Substitutions in a minibinder against a Polaribacter DUF485 protein

The target was a DUF485 domain-containing protein from Polaribacter.

Target sequence: MNPTEKQQQKNDSIIKYWETKRGNRVKYAILQSLYFAIPFSIVFQAIESLQGFLTLNFAFKFLTIFSVYFLLTYYVSYNIYEKKYQKLKKQD

Starting binder sequence: SKAVIIGHLTGYGVAIIGVLSVKKNPDLSPETTEKLKLIIILAGILTAIVVELKVLLKDDEDDDN

Modelled complex:
């Protein structure tokens, strides 16, 4: 497989992935943030204290991680994926 | 979704290693420990997103043949 065909396969994969996500910016950002923040906050709470899972401190840690990730995904990741997608679609 | 997976694994790794290193240091005050944990958590989040986006964009600039 030559390099041009390999790049086209990668470009097609990016297009297929983003077409399923680009229609709902808020849903994309929420789901990505949940997928990251739920396991991440559980791991960090477990390292700190196994009895703290039902406390307000755990809830605030989760909300902080979720909020930071959500904002970065909503304002940065979405825009970069969309710019890449539009560039690839125009090169057709 | 490979970019997402690679980004998440890298971000988790950075954050887990950093927090465990802070917990190993008994000389840190409680206030210093909490500040460092926050910085490490933010670094993990940033690393996850940066690595994901680097994987997404990698072949546009590094393969000039």
């Amino acid at each position: 497989m030559n390099p041009t065909e390999k790049q086209q396969q990668k470009n097609d994969s990016i297009i297929k992935y983003w077409e399923t996500k680009r229609g709902n910016r808020v849903k994309y950002a929420i789901l990505q943030s949940l997928y990251f923040a739920i396991p991440f906050s559980i791991v960090f709470q477990a390292i700190e204290s196994l009895q703290g899972f039902l406390t307000l401190n755990f809830a605030f840690k989760f909300l902080t991680i979720f909020s930071v990730y959500f904002l970065l995904t909503y304002y940065v990741s979405y825009n970069i994926y969309e710019k890449k997608y539009q560039k690839l679609k125009k090169q057709d | 979704s490979k970019a997402v997976i690679i980004g998440h694994l890298t971000g988790y790794g950075v954050a887990i290693i950093g927090v465990l290193s802070v917990k190993k240091n008994p000389d840190l005050s409680p206030e210093t420990t909490e500040k460092l944990k926050l910085i490490i958590i933010l670094a993990g989040i940033l690393t996850a997103i940066v690595v994901e986006l680097k994987v997404l964009l990698k072949d546009d600039e590094d393969d000039d043949n």

All structures and effects on binding were computed, and none was measured.

Arginine in place of Tyr12, in the binder's first helix, was expected to weaken binding greatly relative to the starting baseline. The tyrosine had lain against target Phe36, Pro39 and Phe40, hydrogen bonding to the backbone of both phenylalanines. The variant could not be placed reliably, perhaps because this nonpolar patch offered little to offset a buried charge.

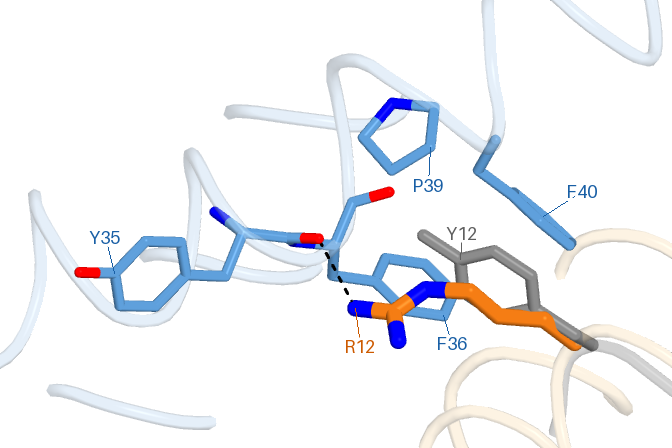
Arginine in place of Tyr12 near target Phe36, Pro39 and Phe40, with the old side chain gray, the new one orange and target residues blue. Here and below, any dashes link polar atoms that lie close in one sampled model; the text counts only contacts that most of the models share.

Binding was examined for tyrosine in place of Lys37, in the binder's second helix, and the predicted result was a gain. The lysine had only grazed target Glu48, whereas the ring rested against both Glu48 and Phe44, probably extending the buried surface. Binder Ile16 and Val19 also reached target Ile47, and binder Lys23 gained a hydrogen bond to the target's Glu48 backbone. This design became the baseline.

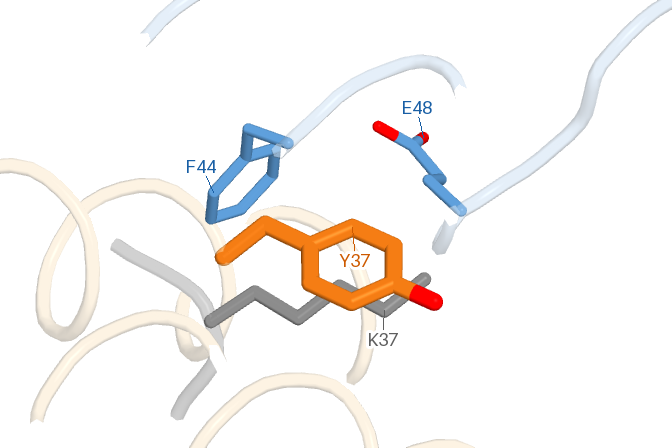
Tyrosine in place of Lys37, with target Phe44 and Glu48.

The design with glycine in place of Leu53 and phenylalanine in place of Leu56 was predicted to bind less avidly than the baseline. Leu53, late in the second helix, had covered target Ser77, Ile80 and Tyr81, while glycine scarcely reached Tyr81. Phenylalanine exchanged target Lys84 for Tyr17. Lost packing and glycine's poor helix propensity were plausible causes, though the substitutions were not separated.

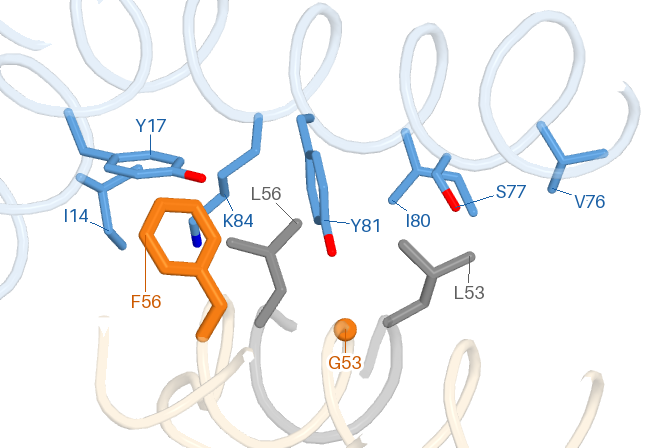
Glycine in place of Leu53 and phenylalanine in place of Leu56, with target Tyr17, Ile80 and Tyr81.

With lysine in place of Tyr37, methionine in place of Ile41 and proline in place of Ile49, modelled binding weakened. Lysine formed a salt bridge with target Glu48, and methionine kept the isoleucine's partners. Proline held target Tyr69 but lost Leu72 and, lacking a backbone amide hydrogen, may have disturbed the second helix. The baseline stood.

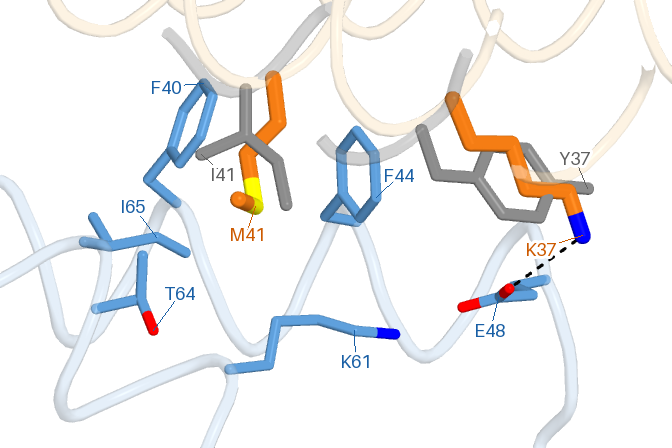
Methionine in place of Ile41 and lysine in place of Tyr37, with target Phe44, Glu48 and Ile65.

Given valine in place of Leu56 and asparagine in place of Asp60, predicted binding rose. Valine stayed against target Tyr81 and Lys84 but let go of Ile14. In the binder's tail, asparagine traded salt bridges with target Lys84 and Lys87 for a backbone hydrogen bond to Gln7, suggesting that those bridges were dispensable. Neither substitution could be credited alone, and both were carried forward.

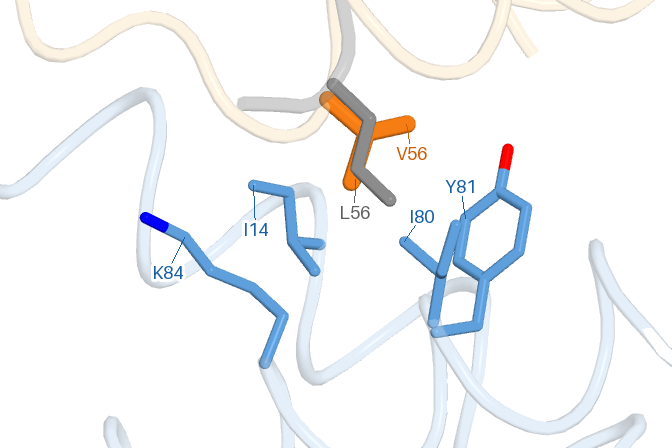
Valine in place of Leu56, with target Ile14, Tyr81 and Lys84.

Isoleucine in place of Leu42, phenylalanine in place of Leu53 and tyrosine in place of Val56 were together expected to weaken binding. Each kept its target partners, but binder Glu52 no longer nestled against target Tyr81, and binder His8 and Tyr12 also lost contacts. The new rings may have crowded the surface around target Tyr81. The design was dropped.

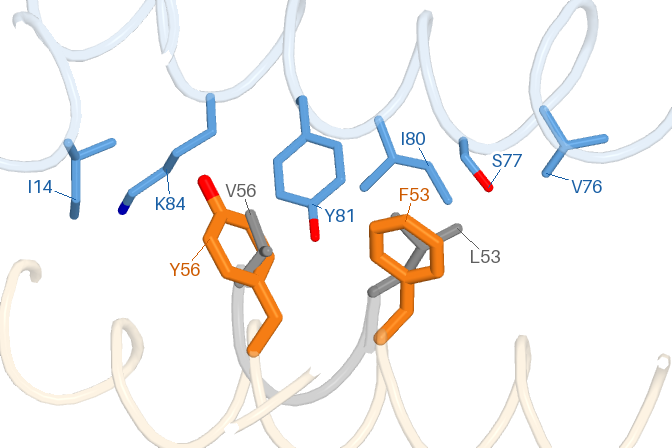
Phenylalanine in place of Leu53 and tyrosine in place of Val56, with target Ile80, Tyr81 and Lys84.

For glutamate in place of Thr32, methionine in place of Ile41 and threonine in place of Ile45, all in the second helix, the computed result was a large gain in binding. Glu32 made no lasting contact. Met41 lay against target Phe40, Phe44 and Ile65, while Thr45 kept target Phe36 and Tyr69 but released Ile65 and Val68. Binder Tyr12 shifted from target Phe36 and Pro39 toward Val43 and Phe44. The smaller threonine may have let the helices settle differently, although its effect was not isolated. All three entered the baseline.

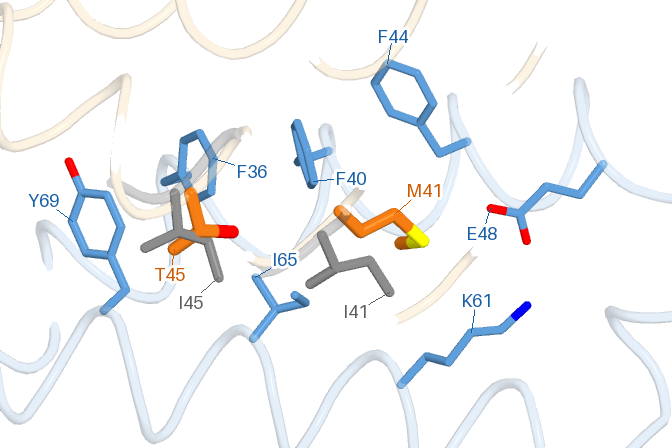
Methionine in place of Ile41 and threonine in place of Ile45, with target Phe36, Phe40, Phe44 and Tyr69.

The design with valine in place of Ala48, aspartate in place of Glu52 and leucine in place of Val56 was predicted to bind far less avidly. Aspartate, apparently too short, lost the hydrogen bond to target Tyr81, while leucine lay against Ile80 and Tyr81. Valine still touched target Phe36, but its bulk may have displaced binder His8, which lost that ring and its hydrogen bond to target Tyr69.

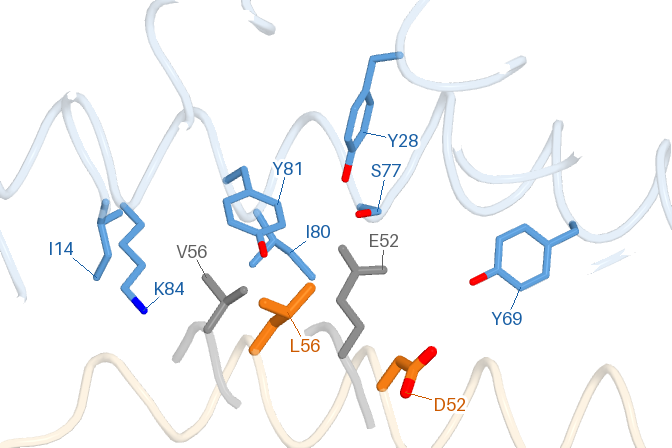
Leucine in place of Val56 and aspartate in place of Glu52, with target Tyr69, Ile80 and Tyr81.

When arginine in place of Tyr37, leucine in place of Val56 and aspartate in place of Asn60 were applied, modelled binding weakened sharply. Arginine paired with target Glu48 but sat near target Lys61, whose positive charge may have offset the benefit. Leucine reached target Ile14, and aspartate lost the backbone hydrogen bond to target Gln7. None was kept.

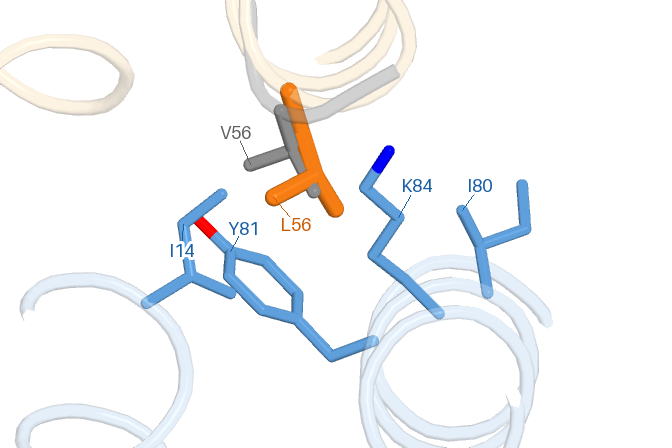
Leucine in place of Val56, with target Ile14 and Tyr81.

Given isoleucine in place of Ser1 and leucine in place of Thr45, predicted binding dropped steeply. The binder's terminal serine had touched target Tyr17, and the threonine had sat against target Phe36 and Tyr69. Leucine may have been too bulky there, but no dependable model of the complex emerged to show the cause.

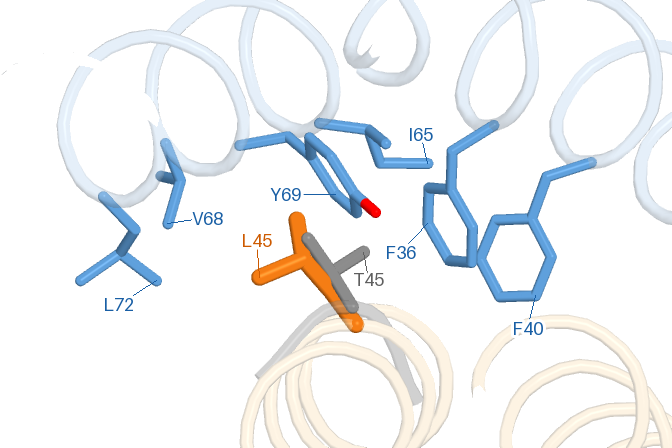
Leucine in place of Thr45, with target Phe36, Ile65, Val68 and Tyr69.

Valine in place of Ile49 with leucine in place of Val56 was expected to leave binding about as it was. Valine preserved the contacts with target Tyr69 and Leu72. Leucine added target Ile14 and a backbone hydrogen bond to Lys84, while binder Val55 and Lys58 lost theirs to target Lys10. The baseline was retained, and Leu56 alone seemed an unlikely cause of the earlier large losses.

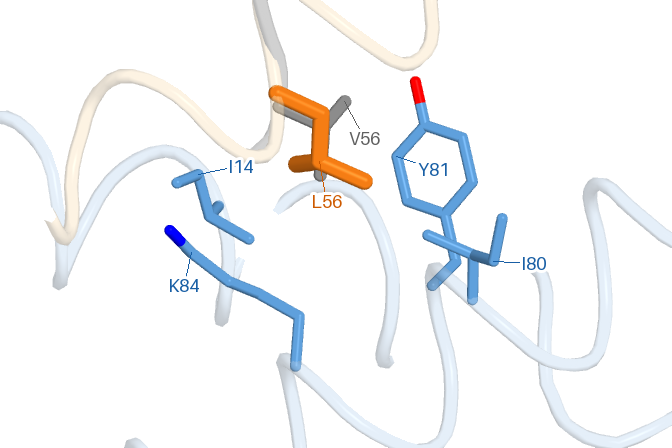
Leucine in place of Val56, with target Ile14, Tyr81 and Lys84.

Binding was examined for phenylalanine in place of Leu57, at the end of the second helix, and the prediction was a loss. Either side chain leaned on target Ile80, but binder Lys58 lost its backbone hydrogen bond to target Lys10, and binder Asp59 its salt bridge with target Lys84. The ring appeared to unsettle the adjoining tail without finding new partners.

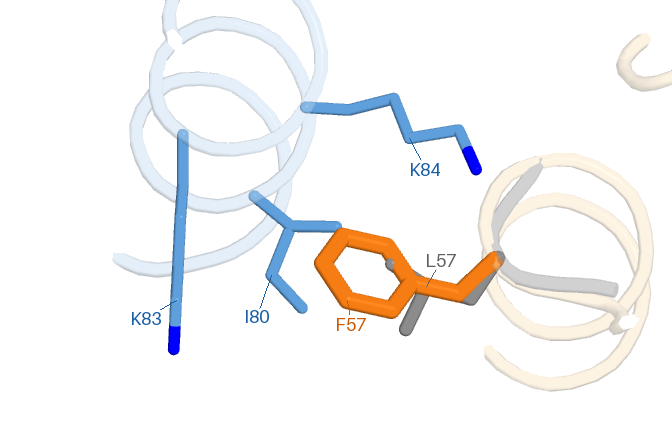
Phenylalanine in place of Leu57, with target Ile80, Lys83 and Lys84.

The design with arginine in place of Tyr37, valine in place of Gly44 and leucine in place of Asn60 was predicted to bind far less avidly. In the baseline, Tyr37 had met target Glu48, Gly44 had just brushed target Phe40, and Asn60 had engaged target Gln7. Valine may have lacked room, but the variant's placement was too uncertain for contacts to explain the loss.

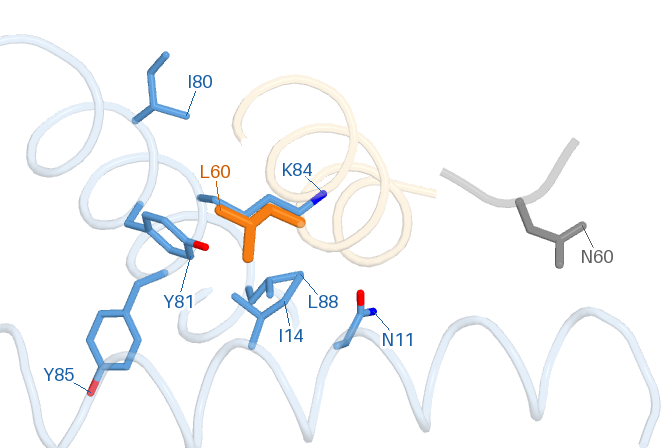
Leucine in place of Asn60, overlaid on the baseline's pose, with target Asn11, Lys84, Tyr85 and Leu88.

With phenylalanine in place of Ser1, serine in place of His8 and glutamate in place of Lys58, modelled binding weakened greatly. His8, in the first helix, had touched target Tyr35 and Phe36 and hydrogen bonded to Tyr69, whereas serine kept only Phe36, probably for want of reach. Phe1 lost target Tyr17 and Glu58 lost target Lys10, so any of the three could have contributed.

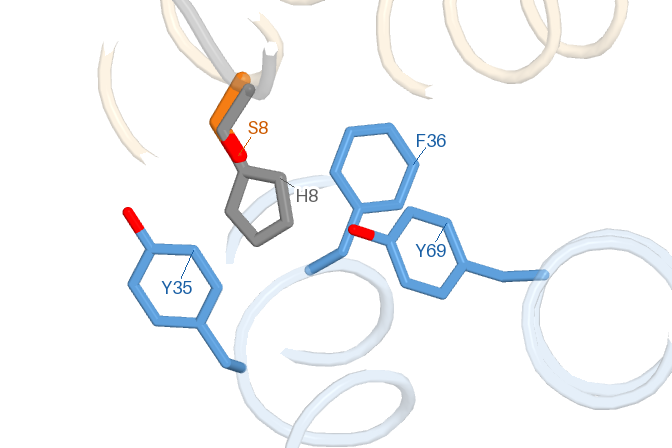
Serine in place of His8, with target Tyr35, Phe36 and Tyr69.

Given leucine in place of Thr45 and glutamine in place of Asp59, computed binding fell far below the baseline. Leucine reached target Ile65 and Val68, as the original isoleucine had, and binder Tyr12 moved back toward target Phe36 and Pro39. This supported a preference for a small residue at position 45, although glutamine also gave up the salt bridge with target Lys84.

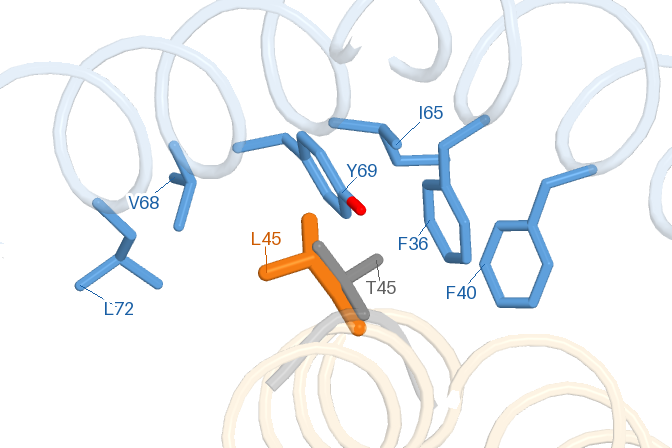
Leucine in place of Thr45, with target Phe36, Ile65, Val68 and Tyr69.

Arginine in place of Met41 with valine in place of Ile49 was expected to leave binding roughly unchanged. Arginine's long stem kept target Phe40, Phe44 and Ile65, and its tip bonded to target Gln45 and Glu48, gains perhaps cancelled by repulsion from target Lys61. Valine again held target Tyr69 and Leu72. The baseline stayed.

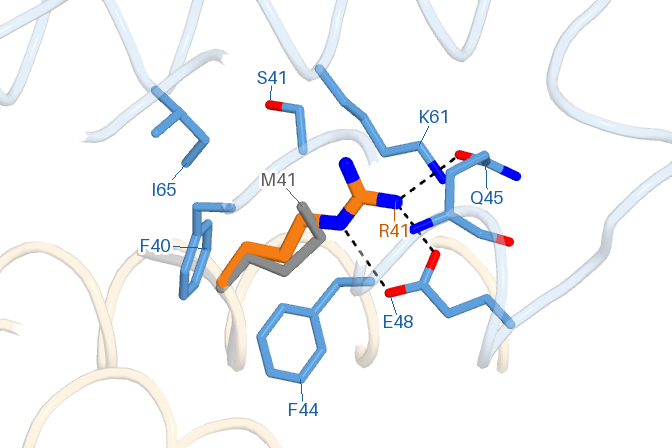
Arginine in place of Met41, with target Phe44, Gln45, Glu48 and Lys61.

The best design overall carried Glu32, Tyr37, Met41, Thr45, Val56 and Asn60. It was predicted to bind far better than the start, with a confidently modelled interface.

Final sequence: SKAVIIGHLTGYGVAIIGVLSVKKNPDLSPEETEKLYLIIMLAGTLTAIVVELKVVLKDNEDDDN

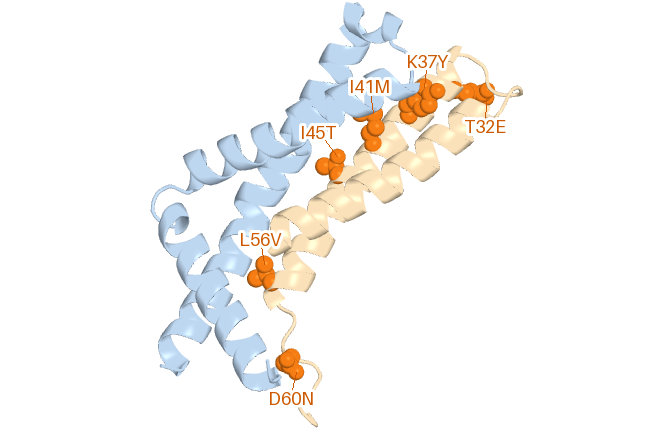
The final complex, with the target pale blue, the binder pale orange and side chains that differ from the start as orange spheres.

The predictions favored a binder that covered target Phe36, Phe40, Phe44 and Tyr69 without crowding them. On the binder, that meant tyrosine rather than arginine at 12, tyrosine rather than lysine at 37, a long side chain at 41, and small residues at 44, 45 and 48, with isoleucine or valine at 49. Binder His8 and Glu52 had the reach to hydrogen bond to target Tyr69 and Tyr81, respectively. Near target Ile80 and Tyr81, the models preferred aliphatic residues at binder positions 53, 56 and 57, followed by a tail that met target Gln7, Lys10 and Lys84.

The predictions disfavored designs with leucine at 45, shortened side chains at 8 or 52, aromatic rings at 53, 56 or 57, proline at 49 or glycine at 53. Only positions 12, 37 and 57 were tested singly, so the other preferences remained inferences from combined substitutions.